# Replacements in a minibinder against phosphoadenosine phosphosulfate reductase

The target is phosphoadenosine phosphosulfate reductase from Rhodobacterales, possibly a single domain of it.

Target sequence: MLPDLETDLSGLPVDDWQASLDRIGEEHGYYERLGPGHAALFIDAGPRLMVSFETRDQIRRRPGARPRGFEMATRMGWSVLVLISDGPGWFRAPRVWGYVDRLVDEGFFEDFERVLFFGHHETGYAAAAYSVASPGARVLALRPVATLDPEIAGWDRRHLAARRLDFNSRYGYAPDMAEAAERVTVIFDPNHAADAVHAALFRRSNVARLRAAHAGSRLDPILEQAGALAPLLELAMEDRLDRAAFARIWRARRDNALYLRGLLRQLEQSGHPGRAERLCRHGLTTSEAQHFASKLKTPPVARPRPAGPVSRAG

Starting binder sequence: MRSDDFDDFFDEDFYAVLRQLARKNPSFRKLYNFSRRIDDEDALRKMFLRLLNKAADEGSLDDVFFDD

Computed backbone of the complex, before any changes:
Amino acid sequence: MLPDLETDLSGLPVDDWQASLDRIGEEHGYYERLGPGHAALFIDAGPRLMVSFETRDQIRRRPGARPRGFEMATRMGWSVLVLISDGPGWFRAPRVWGYVDRLVDEGFFEDFERVLFFGHHETGYAAAAYSVASPGARVLALRPVATLDPEIAGWDRRHLAARRLDFNSRYGYAPDMAEAAERVTVIFDPNHAADAVHAALFRRSNVARLRAAHAGSRLDPILEQAGALAPLLELAMEDRLDRAAFARIWRARRDNALYLRGLLRQLEQSGHPGRAERLCRHGLTTSEAQHFASKLKTPPVARPRPAGPVSRAG
Amino acid sequence: MRSDDFDDFFDEDFYAVLRQLARKNPSFRKLYNFSRRIDDEDALRKMFLRLLNKAADEGSLDDVFFDD
């Protein structure tokens, strides 16, 4: 099992990449297409199950191009169920609903002592929405979308194409679908207004909202690059992820270059040059020291206000 | 349950966004002032989401609302 789950799948054409996942799944559990746009990959190992939701592109951009749960299977002995979307990661498809219904009918989740549903943003929506399949499970959702139902979230212009999908039928409204979970943990940046509104829609008594100030839309890559994601998943699986535990894990962002670059951008836009300089000096201790060094050597002189780095916003 | 685990954080997160919008937008300012006089959170949330939808339709939500 360990050598197979550590196979480097990067650089493969999509068909060869899918064939490799099929082979690994067949050897260690199963691999099943769910209609034309989705797949389920199961790795049978220990009594703790992580159900994760990822897109093909998300997996293939990761070093090694492996599903995220493979690390947890090799390190912790967790069983892993990965739901994979060929396109956008909302998982709003009848074939996915039918598959999850079948798992429930067959008692699949009852074979595990602990179940964790995990995702971020659109796949964070999916993790919460499908957690209804396993009452008593835990959910960890990083900056999740609660819904794209026009009545509730018509203001959210970030996902216009996905608005055509049905967010109201089976497995539809994530905050309601997660009510049977033992714990739903939502982590988000309270300074990111759109994400904060979605987080506030998760308001049942089993919800813990944890704040990752200034993470913006980069919360999951910051956690991953800082080596904080695996410890976070372990705590969530055991229902031990509270404010104090998260605060300890979140300290790792202080030295993370991606976090510091995002914070620097905010300081430049809000006109705090003294704080920006101090941040850059700290950034000299990171893996991107050259980026921060170049910022210290190129002071603005007779330049327009920081409109030049507009690419920071997108 | 500690006060900052659920209800306080939920209220603060909701009101923090509303306060931010209220600085620049009269409709959100009126809602913010109204929210201080009642404690029906479900009604206030529905009104807030309605105003957000209207503001987005009118093009009056600042790009910062969606920005990193």

All structures and binding outcomes described here come from computation, not from measurement.

## Round 1: L49->Y and F65->Q

Binder L49, in helix 3, grazes target I152, W155, V197 and L201. Binder F65, in the C-terminal loop, packs against target W155, A193 and A194 and shares a backbone hydrogen bond with A194. The replacements are predicted to render the binder far less potent than the starting design, which remains the current lead. The variant has no reliable pose. Glutamine may be too polar for this hydrophobic patch, or tyrosine too large at position 49.

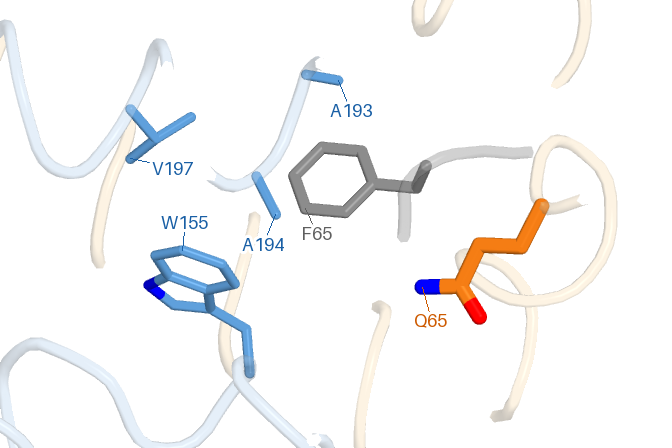
F65->Q is overlaid on the earlier pose near target W155, A193, A194 and V197, with the old side chain gray, the new one orange and target residues blue. In every panel, a dashed line is a polar contact in that particular model; only those that persist from model to model count as bonds in the text.

## Round 2: V64->F and F66->A

In the binder's C-terminal loop, V64 has no stable contact, while F66 lies against target W155, D156, R158 and A194. This variant is predicted to bind more tightly and becomes the current lead, so both replacements carry forward.

The pose shifts, with F64 resting on target A193 and A66 making no lasting contact. Binder F65 gives up its backbone hydrogen bond but reaches target V197, and binder D67 gains salt bridges with target R143 and R158. Relocating the aromatic ring may let the loop settle more favorably, although neither replacement is tested alone.

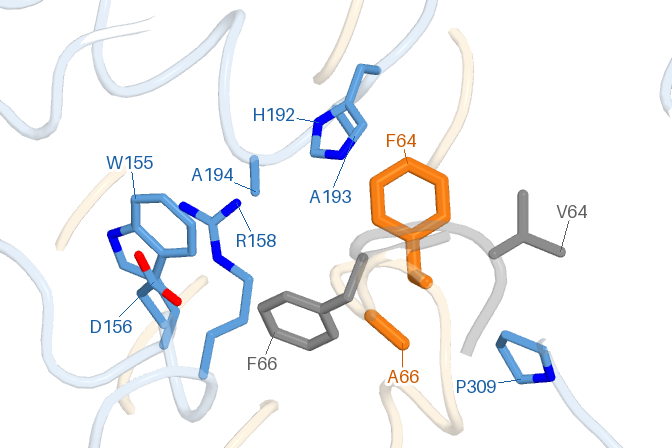
V64->F and F66->A are shown with target residues including W155, R158, A193 and A194.

## Round 3: K30->A and L52->M

Binder K30, in helix 2, lies off the interface, and L52, in helix 3, packs against target W155. With these replacements, predicted binding suffers badly, and the current lead stands. M52 keeps the W155 contact and A30 makes none. Binder F48 gains target V197, but binder F14 loses V197, A200 and L201. The longer methionine may disturb how the helices share this hydrophobic surface.

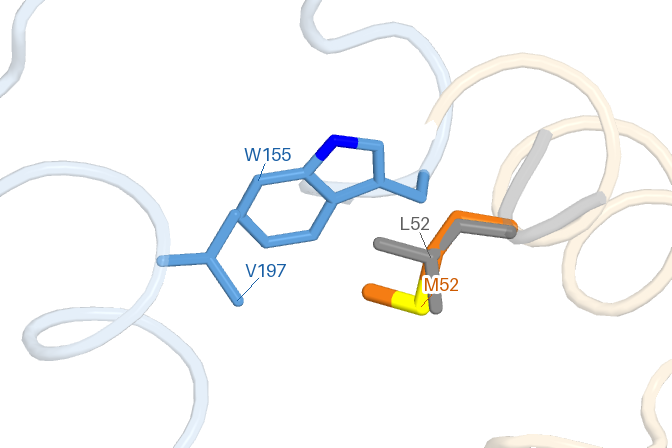
L52->M is shown beside target W155 and V197.

## Round 4: F64->V and D68->H

Binder F64 rests on target A193, and the terminal D68 hydrogen bonds to target S217. The pair may render the binder much less potent in the prediction, so the current lead is kept. V64 only brushes A193, H68 bonds to S217 through its backbone, and binder F14 loses target V197. This is consistent with a useful ring at position 64, though the lost terminal carboxylate could also matter.

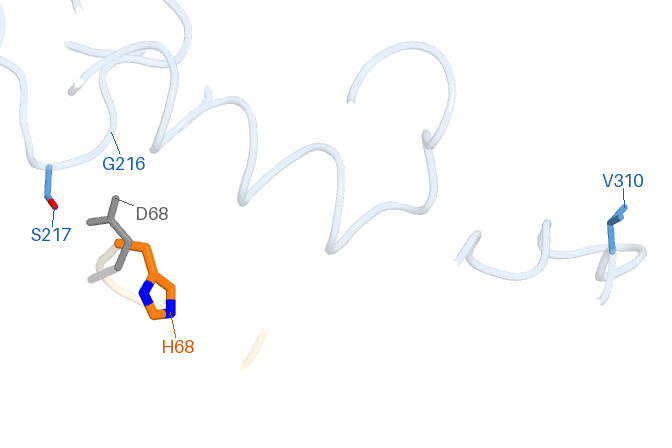
D68->H is shown near target G216, S217 and V310.

## Round 5: D11->T and L52->M

Binder D11, in the loop before helix 1, forms a salt bridge with target R209, while L52 contacts target W155. The variant is expected to bind far less tightly than the current lead and is set aside.

Neutral T11 loses the bridge, M52 stays on W155, and the pose shifts. Binder F48 again gains target V197, while F14 loses V197 and L201, and F65 loses V197. The resemblance to round 3 suggests that methionine rearranges the packing, with the missing charge a possible further cost.

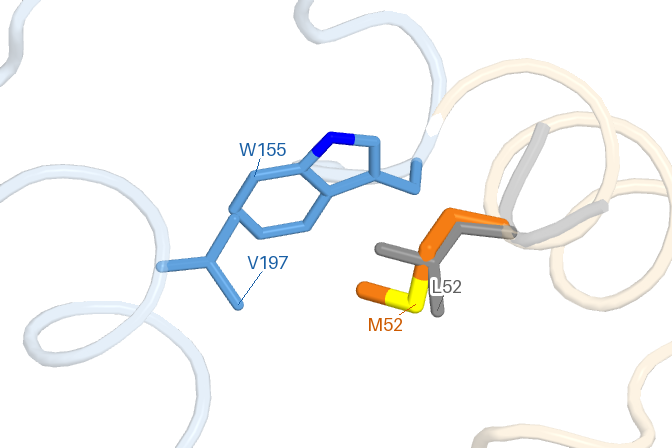
L52->M is drawn with target W155 and V197.

## Round 6: D5->S and R45->E

Binder D5, in the N-terminal loop, has no regular partner. R45, in helix 3, lies against target R203 despite their shared positive charge. Computed binding suffers, and the current lead is unchanged.

E45 forms a salt bridge with R203 and packs against target L201, binder E41 also pairs with R203, and S5 stays unengaged. These seemingly favorable contacts do not explain the decline. One possibility is that the nearby binder D42 already supplies enough negative charge.

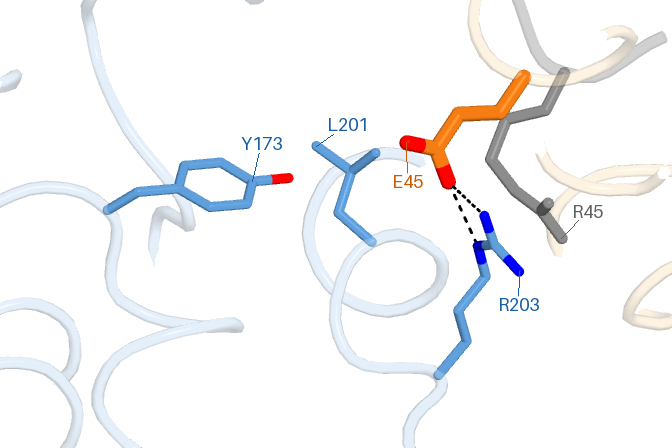
R45->E is shown with target Y173, L201 and R203.

## Round 7: F65->Y and D68->E

Binder F65 sits among target W155, A193, A194 and V197, and D68 hydrogen bonds to target S217. Modelling suggests that these replacements render the binder far less potent, and neither is retained.

Y65 moves toward target D156, R157 and R158, hydrogen bonding to the W155 and R157 backbone and keeping only A194 of its former packing partners. E68 takes over binder D67's salt bridges with target R143 and R158 and bonds to H192, but approaches the like-charged D195. The hydroxyl may draw the ring out of its hydrophobic site, while the new bridges merely replace existing ones.

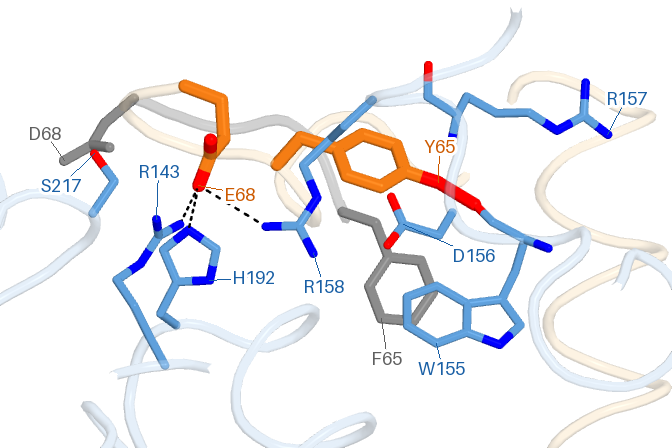
F65->Y and D68->E are shown with target residues including R143, W155, R157, R158 and H192.

## Round 8: R45->Y and A66->V

Binder R45 lies against target R203, and A66 has no persistent contact. This variant is predicted to bind about as tightly as the current lead, which is kept. Y45 still packs against R203, and V66 just reaches target H192. Removing the like-charge pairing brings no evident benefit, suggesting that it costs little.

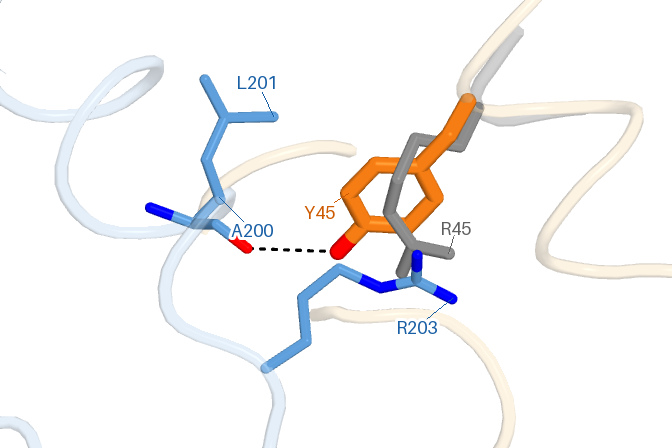
R45->Y is shown near target A200, L201 and R203.

## Round 9: V17->F and L52->F

Binder V17, in helix 1, contacts target A193 and V197, and L52 contacts target W155. Predicted binding suffers greatly, leaving the current lead in place.

F17 keeps only A193, F52 touches W155 and V197, and the pose shifts. Binder F9 reaches target A200 and L201, but F14 loses L201, and binder D13 loses both target F188 and its salt bridge with R209. The added bulk probably pushes helix 1 out of position.

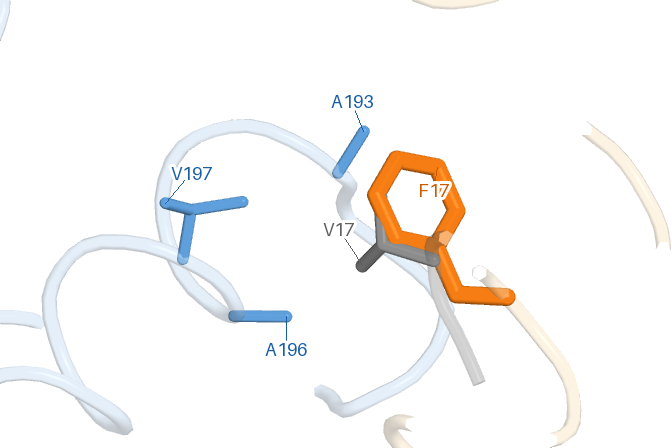
V17->F is shown beside target A193, A196 and V197.

## Round 10: V17->L and D57->P

Binder V17 packs against target A193 and V197, while D57, in helix 3, forms a salt bridge with target R157. The replacements are expected to render the binder much less potent, and both are discarded.

L17 trades A193 for target A196, and P57 hardly reaches R157. Binder F14 and F65 lose target V197 and binder D67 loses target R143, although binder E41 gains a bridge to target R203. Proline removes a charge and may distort the helix, while leucine may crowd its neighbors.

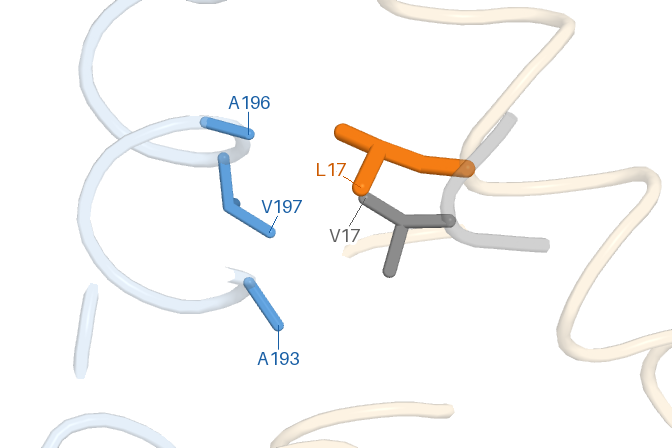
V17->L is shown beside target A193, A196 and V197.

## Round 11: D7->N and E41->G

Neither binder D7, in the N-terminal loop, nor E41, in helix 3, has a stable target contact. The variant is computed to bind more tightly and becomes the current lead, carrying both replacements forward. N7 and G41 also lie off the interface, so contacts do not explain the gain. Removing negative charge might ease repulsion within this acidic binder.

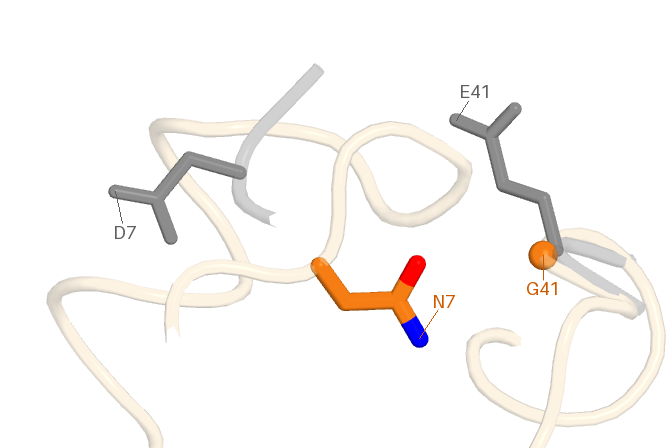
D7->N and E41->G are shown with the old binder overlaid on the new pose and no target residue near enough to draw.

## Round 12: D11->T and F65->L

Binder D11 now forms salt bridges with target R203 and R209, and F65 packs against target W155, A193, A194 and V197. Modelled binding suffers severely, and the current lead stands.

T11 touches R209 without pairing charges, and L65 keeps only W155 and A194. Binder F14 loses target V197 and binder R45 loses target R203, while binder F9 and D13 pick up target R203 and A200, respectively. Lost salt bridges and poorer filling of the hydrophobic site could both contribute.

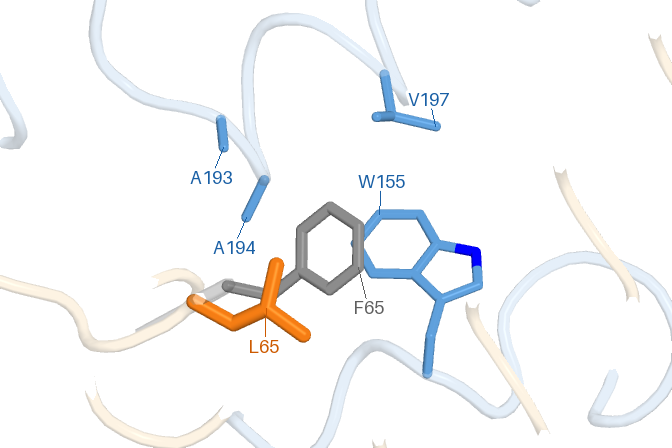
F65->L is shown among target W155, A193, A194 and V197.

## Round 13: D42->E and L49->F

In helix 3, binder D42 forms a salt bridge with target R203, and L49 lightly touches target I152, W155, V197 and L201. The prediction is that this pair renders the binder far less potent, so it is not kept.

E42 loses the bridge despite retaining the charge. F49 packs more fully against the same hydrophobic residues and binder F9 reaches R203, but binder F14 loses V197 and L201. The new ring may compete with F14, and the longer acid may be poorly placed.

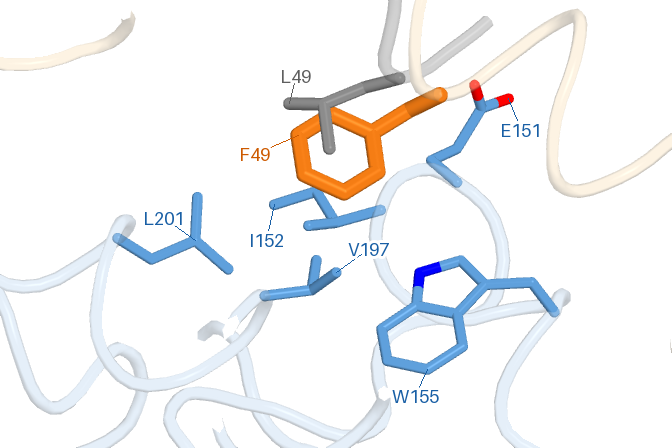
L49->F is shown with target E151, I152, W155, V197 and L201.

## Round 14: D8->E and V17->L

Binder D8, in the N-terminal loop, has no lasting contact, and V17 rests on target A193 and V197. This variant is predicted to bind much less tightly, and the current lead is retained.

E8 remains unengaged. As in round 10, L17 moves from A193 to target A196, and binder F14 and F65 lose V197. F14 also loses target L201. Since D8->E is conservative and off the interface, leucine's extra bulk is the likelier cause.

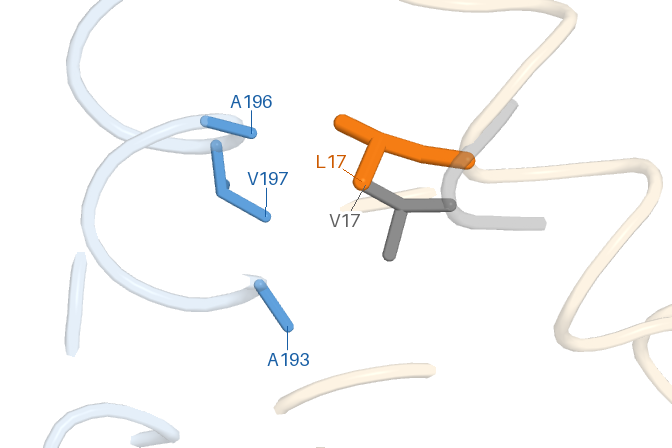
V17->L is drawn with target A193, A196 and V197.

## Round 15: N53->H and F65->I

Binder N53, in helix 3, hydrogen bonds to the backbone of target P150, E151, G154 and W155. F65 lies against target W155, A193, A194 and V197. Expected binding suffers heavily, and the current lead is unchanged. No dependable pose emerges. Histidine probably cannot reproduce the amide's bonding geometry, and branched isoleucine may substitute poorly for a flat ring.

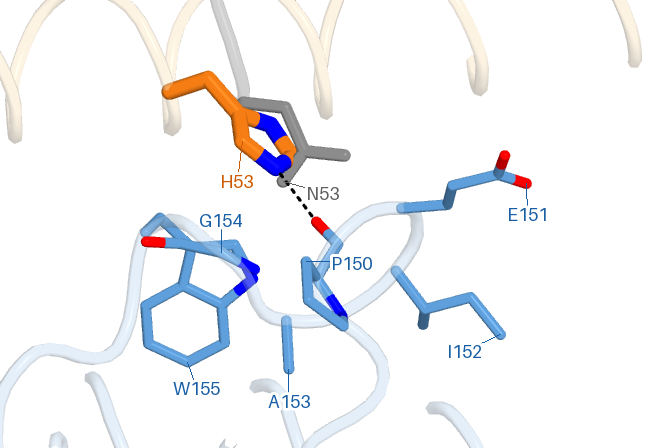
N53->H is shown beside target residues P150 through W155.

## Round 16: Y32->Q and R45->Q

Binder Y32, in helix 2, is off the interface, while R45 lies against target R203. The replacements are predicted to leave the binder about equally potent, and the current lead stays. Q32 makes no regular contact, and Q45 packs against R203 and hydrogen bonds to it. Together with round 8, this suggests that position 45 tolerates neutral side chains without profiting from them.

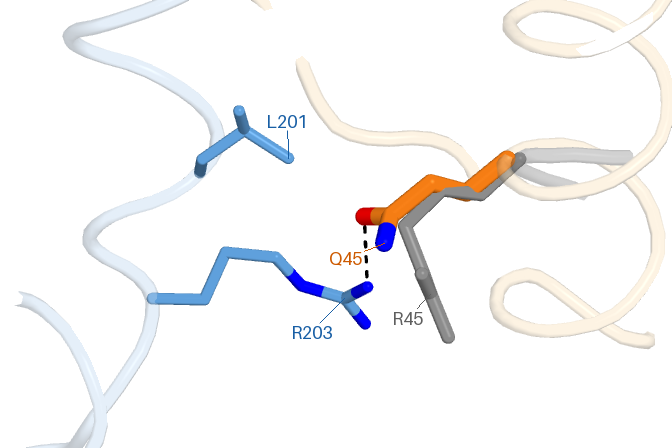
R45->Q is shown near target L201 and R203.

## Round 17: F14->E and A56->W

Binder F14, in helix 1, covers target V197, A200 and L201, and A56, in helix 3, contacts target W155. The variant is modelled to bind far less tightly than the current lead and is dropped.

E14 keeps only A200. W56 packs against W155 and target R157 and hydrogen bonds to the W155 backbone. Binder F6 and N7 gain contacts around target R203, but binder D13 loses its bridge to target R209, and binder F65 loses V197. A charge on this hydrophobic surface is probably costly, and tryptophan may add crowding.

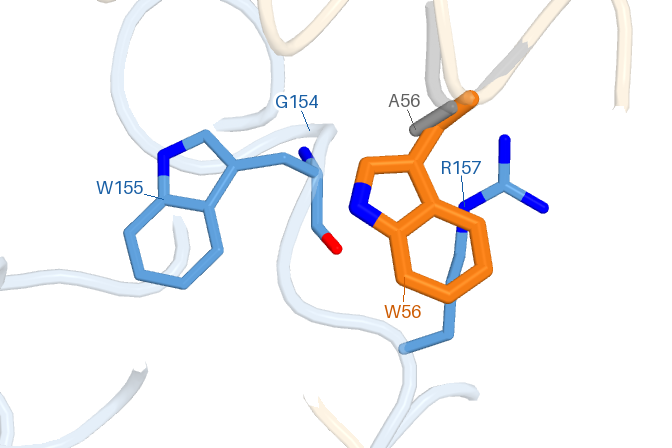
A56->W is shown with target G154, W155 and R157.

## Overall best design

The best design comes from round 11 and carries D7->N, E41->G, V64->F and F66->A. It is predicted to bind far better than the starting design, with a confidently modelled interface.

Final binder sequence: MRSDDFNDFFDEDFYAVLRQLARKNPSFRKLYNFSRRIDDGDALRKMFLRLLNKAADEGSLDDFFADD

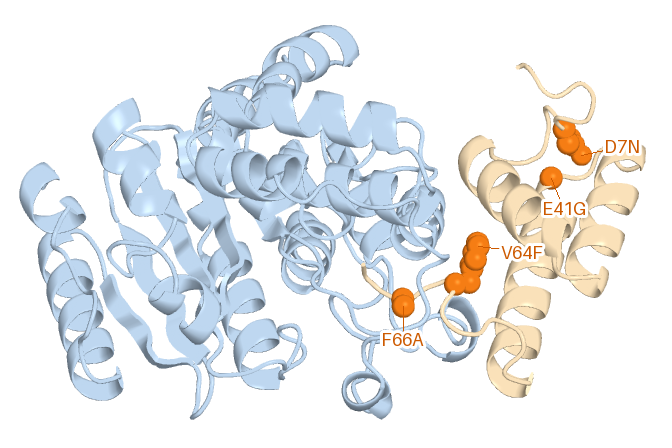
The whole final complex is shown with the target pale blue, the binder pale orange and side chains that differ from the start as orange spheres.

## What the predictions favor against this target

The predictions favor close hydrophobic packing over target W155, A193, A194, V197, A200 and L201. The binder supplies phenylalanines at 14, 64 and 65, valine at 17, leucine at 52 and alanine at 56. Binder N53 adds a compact amide that bonds to the target backbone between P150 and W155.

Around this patch, short acidic side chains meet target arginines. Binder D11 pairs with R203 and R209, D13 with R209 and R211, D42 with R203, D57 with R157, and D67 with R143 and R158. Binder position 45 appears to accept arginine, tyrosine or glutamine, whereas the glutamate variant ranks lower despite its new salt bridges.

Because the replacements come in pairs, individual assignments remain inferences. The predictions nevertheless discourage replacing binder F14, N53 or F65, neutralizing D11, or enlarging positions 17, 49 and 52. New contacts repeatedly fail to compensate when binder F14 or F65 is displaced from target V197.